# An antibody Fv against a mycobacterial UspA domain

A phenylalanine ends the target chain and, in the starting model, nestles between the antibody's VH and VL domains. The target is a UspA domain-containing protein from Mycobacterium, possibly just one domain of it. No experimental measurements are used; structures and binding effects alike are computational predictions.

Target: MSAPVQQLGIAVAVDGSPASNAAAYWAAREAAMRHCPLTIVHAVSTPTTMYPPVPYPEALATNLEDEGKQAILHATKIAEEAMPADRQVPIGRKLLYESPWF

Starting Fv: VH: QVQLQQSGAEVKKPGESLKISCKGSGYFFIFYAIGWVRQMPGKGLEWMGIIDPLDSDIRYSPSFQGQVTISADKSISTAYMQWSSLKASDTAMYYCARNGKVIKDVDDEDKKEYKQIWGQGTMVTVSS VL: DIQMTQSPSTLSASVGDRVTITCRASQSIGNGLAWYQQKPGKAPKLLIYQSKKLASGVPSRFSGSESGTEFTLTISSLQPDDFATYYCQQSVLGIVTFGQGTKLEIK

In silico complex, binder last:
Amino acid sequence: MSAPVQQLGIAVAVDGSPASNAAAYWAAREAAMRHCPLTIVHAVSTPTTMYPPVPYPEALATNLEDEGKQAILHATKIAEEAMPADRQVPIGRKLLYESPWF
Amino acid sequence: QVQLQQSGAEVKKPGESLKISCKGSGYFFIFYAIGWVRQMPGKGLEWMGIIDPLDSDIRYSPSFQGQVTISADKSISTAYMQWSSLKASDTAMYYCARNGKVIKDVDDEDKKEYKQIWGQGTMVTVSS
Amino acid sequence: DIQMTQSPSTLSASVGDRVTITCRASQSIGNGLAWYQQKPGKAPKLLIYQSKKLASGVPSRFSGSESGTEFTLTISSLQPDDFATYYCQQSVLGIVTFGQGTKLEIK
């Protein structure tokens, strides 16, 4: 954990699996206990073939994003239920896209 | 504020060891790979390798395999490069950089960005 | 190994000019190309990734294009802040190679 001017809080990666949902539950409880923000992230899975870089179909990209949003929304409900009513903290929701650069 | 802060300039003699650091702040360190780039005086950029701090997966440029050691300590959000025995030809500027990712905010879909972050560089001078 | 050849090595231009810098890959890299700007004594700055996409905060006068294994960086109307050295970079199959650089100088 860093100590920035703005508090980063706790992050958890989710993919819709039972294990990632359990991780979101415990991350939410820790964030509530520490009174810090929770950030729920999903890494959008694209074909990992970096070569040859065939254009990715638009419809598949949209579906992968929608699946990621659904995983995040489900984990958000789990996190909200995990936090005591008097210890709610802000929840951020981010999609991350891998880059082949570097 | 997202930053990579590198350790200060080094003046060393051939045969000495050295470990330089690259500390990340303002972001979640384990989600981003850290790469290393060398620039010899008056020369271009050379990729040295990359580490994923989550699992310490490391990939070296063939030109640098066996010449340096890349490592990270995720508990303090810091990546390292080490030499066991410096040579005069190691005189260069060494940069670390955090890989870029496209990040979308689910609650504000107009917010998206792709941002690669570079450290300020560590000048290493090796002379007898 | 994939070699990246930039041209020209040095380019002299005036404020307001349209300039083009070229990078050619020795084999197919698809859109796996990035462009960087570097000023003396400073770290490189990413301008373009995936051959055409602007990095955050990069002015729209910068653009990238590709045709086969040839890639271009174009500055549509050169500004004083644009005098720098430019590098292309490929990262296909986890191996990173930079071009040798193009120095853009004031005329």

Numbering is sequential along each chain. Binder residues carry VH or VL; all others are the target's. The baseline is the best design so far.

## CDR-H3 and the target strand

Trial 1 makes VH Asp57Gly/Lys104Ile. The aspartate has no stable contact; the lysine salt-bridges Glu65, packs against Tyr97 and hydrogen-bonds backbone to backbone with Leu95. Predicted binding is essentially unchanged, so the baseline stays. Isoleucine keeps all but the salt bridge, suggesting that this charge pair is dispensable.

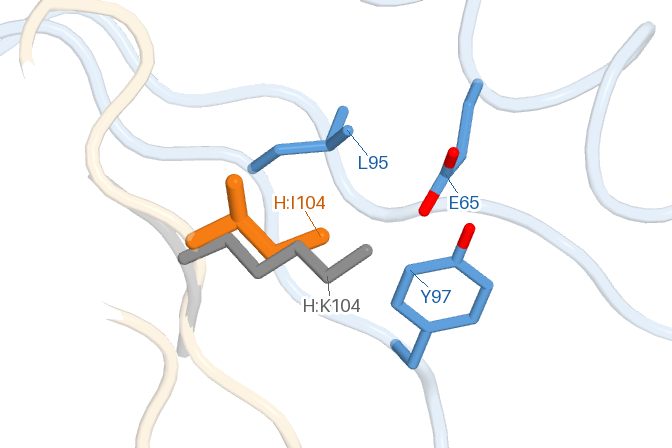
VH Lys104Ile beside Glu65, Leu95 and Tyr97, with the old side chain gray, the new one orange and target residues blue. Dashes in these pictures mark polar contacts in a single prediction; the discussion ignores those that don't recur across predictions.

Trial 2, VH Ile103Gln/Lys104Ser, replaces that lysine and the isoleucine lying against Lys94 and Leu96. The variant is predicted to bind more weakly. Serine retains the backbone bond, but glutamine only grazes the strand, so lost hydrophobic packing is a plausible cause.

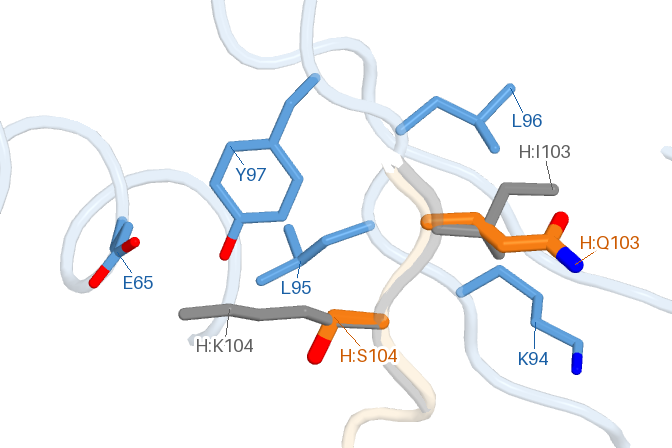
VH Ile103Gln/Lys104Ser with Glu65 and the strand from Lys94 to Tyr97.

## The N-terminal patch, strand and aromatic tail

In trial 3, VH Phe28Leu/Gly100Ser, the original ring covers Leu8, Gly9, Ile10 and Ala11, while the glycine brushes Ser99. Predicted binding is much weaker, with no reliable pose. Leucine may cover too little of this patch, or serine may crowd the loop.

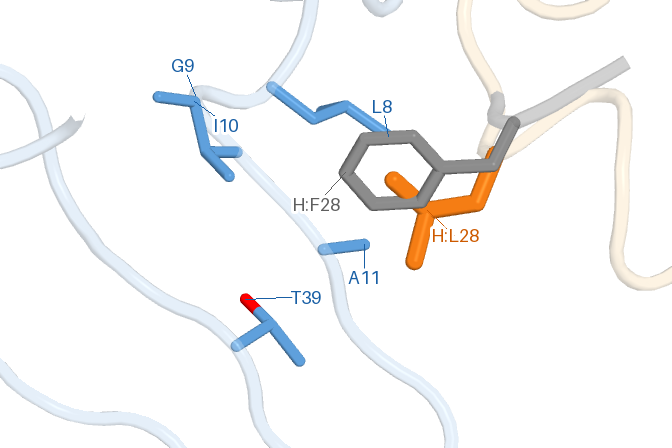
VH Phe28Leu near Leu8 to Ala11 and Thr39.

Trial 4 combines VH Lys104Pro, at the residue paired with Leu95, and VL Ser28Ala, at a glancing contact with Tyr51. This design is predicted to bind far more weakly and cannot be placed confidently. Unlike isoleucine or serine, proline lacks an amide hydrogen, which probably disrupts the backbone pairing.

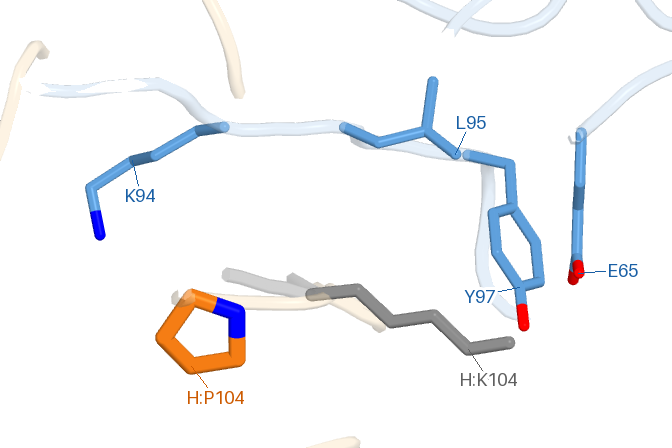
VH Lys104Pro with Glu65, Lys94, Leu95 and Tyr97.

Trial 5 introduces VH Ile50Leu and VL Asn31Thr. The isoleucine rests on Phe102; the asparagine makes no lasting contact. The prediction is about the same, and neither is kept. Leucine lets go of Phe102 and threonine skims Trp101, while VH Trp47 now meets Phe102, perhaps compensating.

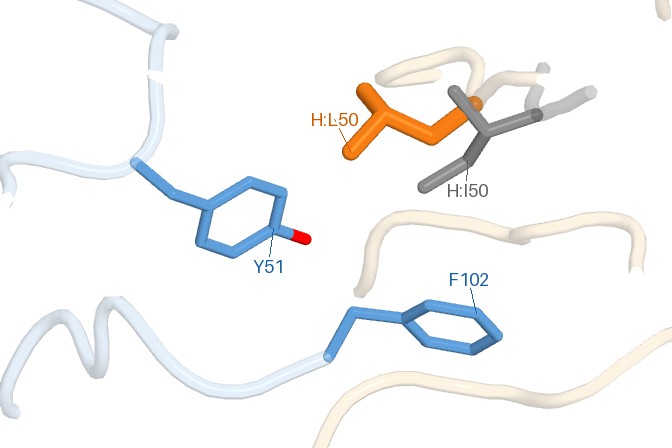
VH Ile50Leu near Tyr51 and Phe102.

Trial 6 pairs VH Tyr27Ile with VL Val92Ile. The tyrosine scarcely reaches Leu8, and the valine leans on Tyr51. Much weaker binding is predicted, and the pose is uncertain. The tyrosine's contacts do not explain this; its ring might support CDR-H1 itself.

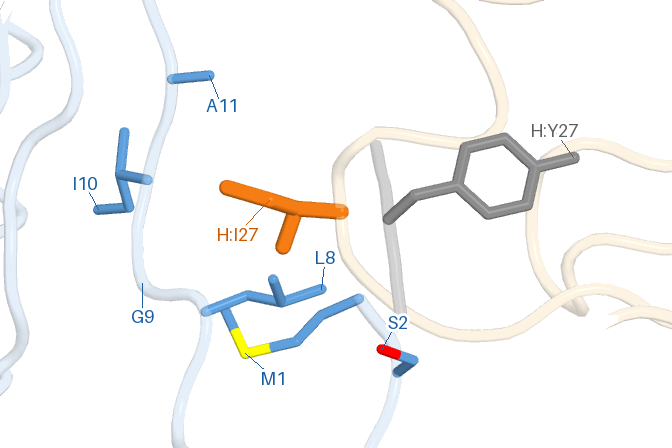
VH Tyr27Ile, overlaid on the earlier design's pose, near Met1, Ser2 and Leu8 to Ala11.

Trial 7, VH Tyr27Leu/Phe31Trp, changes that tyrosine and the phenylalanine contacting Ala11, Ala13 and Val41. It is predicted to bind much more weakly, without a dependable pose. Losing the tyrosine ring could be responsible, as could tryptophan's bulk.

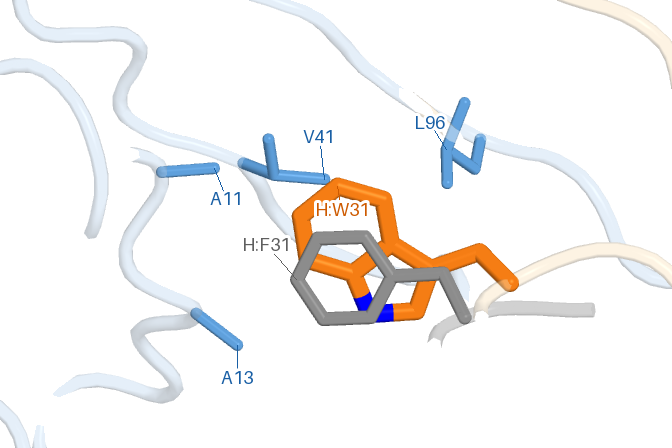
VH Phe31Trp with Ala11, Ala13, Val41 and Leu96.

Trial 8, VH Gly26Trp/Phe31Leu, alters the same phenylalanine and a glycine at the edge of Leu8. Predicted binding holds level, leaving the baseline in place. Leucine only brushes Leu96, while tryptophan packs against Val5. Either the phenylalanine is expendable or the new contact offsets its loss.

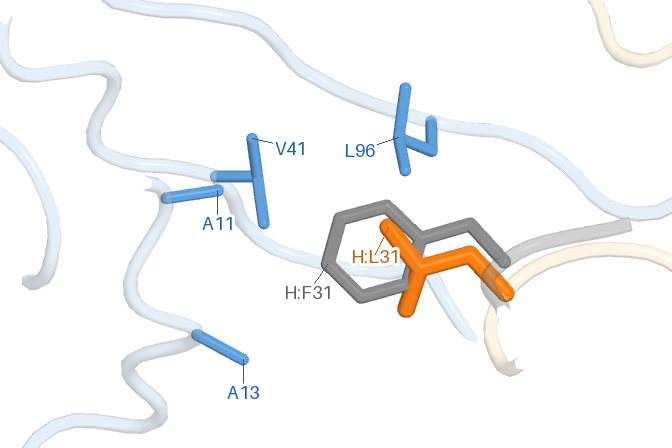
VH Phe31Leu with Ala11, Ala13, Val41 and Leu96.

## Side chains along the strand

Trial 9 makes VH Ile103Val, over Lys94 and Leu96, and VL Gly94Lys, where the glycine has no regular contact. The pair is predicted to bind more tightly and becomes the baseline. Valine keeps the packing and, unlike glutamine, remains hydrophobic and β-branched, as suits a strand. The lysine finds no steady partner. VH Trp47 meets Phe102, but does so in unimproved variants too, so the contacts leave the gain unexplained.

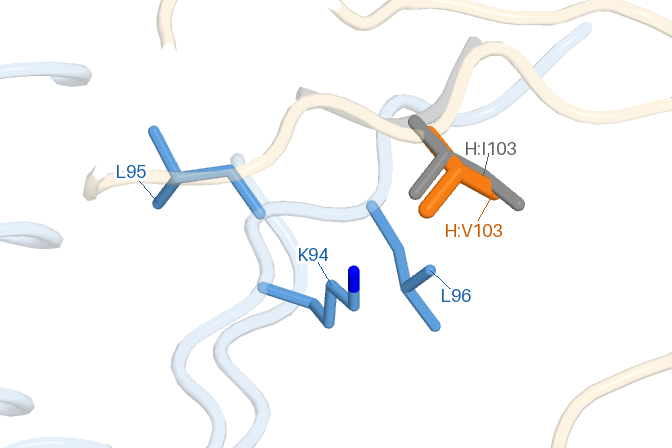
VH Ile103Val against Lys94, Leu95 and Leu96.

Trial 10 is VH Val102Glu/Asp105Glu. The valine packs on Tyr97 and pairs with its backbone; the aspartate salt-bridges Lys94. Tighter binding is predicted, and both substitutions are carried forward. Those contacts persist, and the longer VH Glu105 also packs along Lys94. VH Phe28 reaches Thr39 and VH Val106 reaches Ile72, although hydrogen bonds to Ser99 and Pro100 disappear. Closer packing may outweigh those losses, but neither substitution can be credited alone.

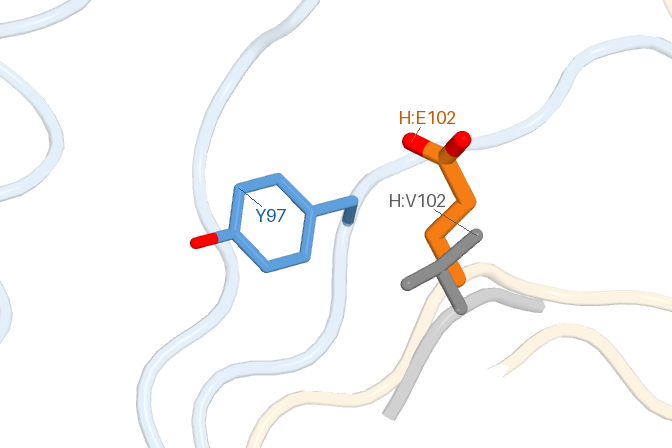
VH Val102Glu beside Tyr97.

## The tail, CDR-H3 and CDR-H1

Trial 11 joins VH Asn99Met and VL Tyr49Leu. The asparagine sits against Phe102, and the tyrosine now only skims Trp101. The design is predicted to bind far more weakly. Methionine packs on Trp101 instead, leucine has no stable contact, and VH Val37 loses Phe102, suggesting that the terminal ring is unseated.

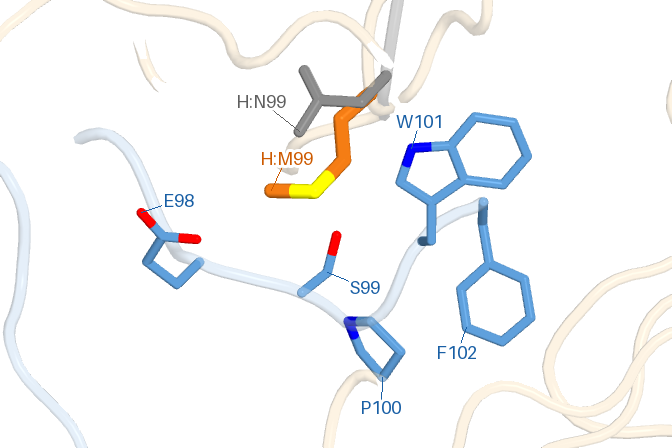
VH Asn99Met beside the tail from Glu98 to Phe102.

Trial 12, VH Tyr27Phe/Glu102Phe, replaces the tyrosine near Leu8 and the glutamate paired with Tyr97. Predicted binding is weaker. Both phenylalanines preserve those contacts, but VH Val106 loses Ile72 and VH Lys112 loses Tyr97. The added ring in CDR-H3 may displace its neighbors.

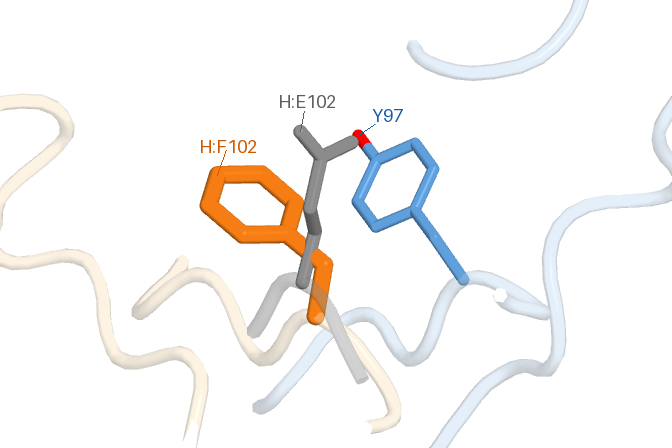
VH Glu102Phe beside Tyr97.

In trial 13, VH Phe28Leu/Tyr114Asn, the phenylalanine spans Leu8 to Ala11 and Thr39, and the tyrosine lightly touches Ser99, Trp101 and Phe102. The model predicts much weaker binding. Leucine retains only Ala11 and Thr39, and asparagine makes no steady contact. Reduced coverage of the patch would fit trial 3 as well.

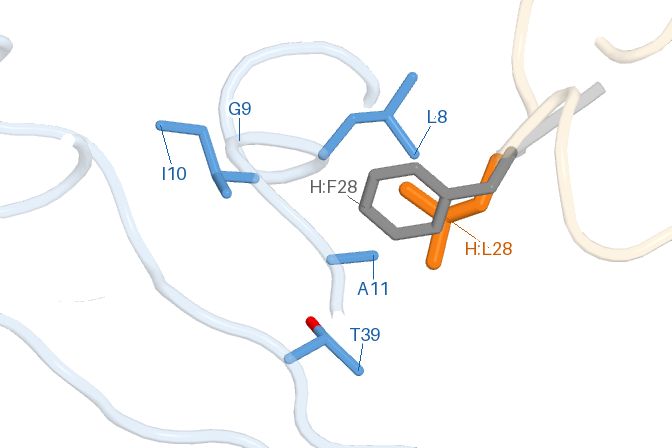
VH Phe28Leu near Leu8 to Ala11 and Thr39.

Trial 14, VH Phe28Ser/Glu102Ile, changes that same ring and the glutamate alongside Tyr97. It is predicted to bind far more weakly. The pose shifts and serine merely grazes Ala3, while isoleucine keeps the Tyr97 contacts. This again implicates the missing ring, though it is never replaced on its own.

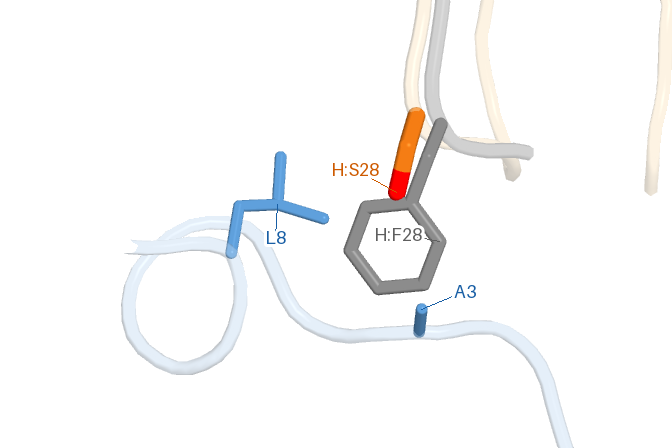
VH Phe28Ser near Ala3 and Leu8, with the old binder overlaid on the new pose.

Trial 15 makes VH Gly26Phe and VL Ser28Glu, at residues that brush Leu8 and Tyr51, respectively. Predicted binding is comparable, and the baseline stands. Phenylalanine skims Val5, Gln6 and Leu8, while glutamate finds no stable partner. Both positions appear peripheral.

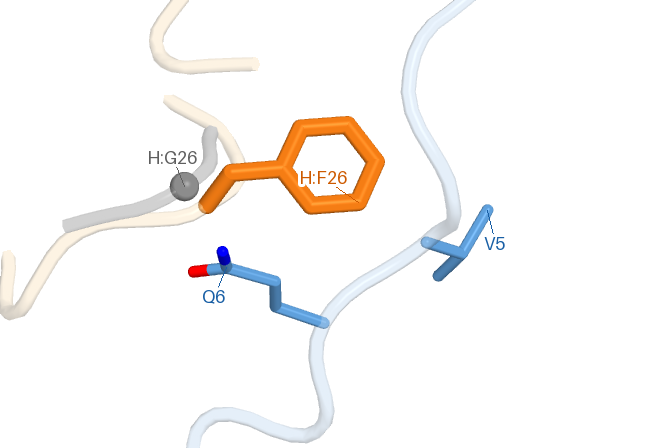
VH Gly26Phe near Val5 and Gln6.

## The whole interface

The best design comes from trial 10 and carries VH Val102Glu/Ile103Val/Asp105Glu and VL Gly94Lys. It is predicted to bind much more tightly than the starting Fv, with moderate confidence in the modelled interface.

Final Fv: VH: QVQLQQSGAEVKKPGESLKISCKGSGYFFIFYAIGWVRQMPGKGLEWMGIIDPLDSDIRYSPSFQGQVTISADKSISTAYMQWSSLKASDTAMYYCARNGKEVKEVDDEDKKEYKQIWGQGTMVTVSS VL: DIQMTQSPSTLSASVGDRVTITCRASQSIGNGLAWYQQKPGKAPKLLIYQSKKLASGVPSRFSGSESGTEFTLTISSLQPDDFATYYCQQSVLKIVTFGQGTKLEIK

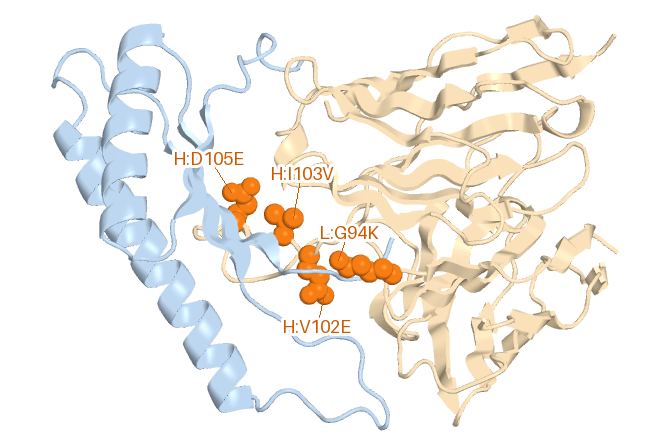
The final complex, with the target pale blue, the binder pale orange and side chains that differ from the start as orange spheres.

The predictions favor an extended CDR-H3 whose VH positions 102, 104 and 106 pair with the backbone of Tyr97, Leu95 and Arg93. They favor a compact hydrophobic residue at VH 103 against Leu96, with glutamate at VH 102 and 105. Acids at VH 105 and 107 complement Lys94 and Arg93, whereas the bridge to Glu65 seems optional.

On either side, they favor phenylalanine at VH 28 over the Leu8 to Ala11 patch, and a largely hydrophobic pocket for Phe102, lined by VH Val37, Trp47, Ala97, Asn99 and Trp118 and VL Val96.

They argue against proline at VH 104, glutamine at VH 103, methionine at VH 99, a smaller residue at VH 28 and an aliphatic one at VH 27. Each warning is an inference, since every trial changes two residues together.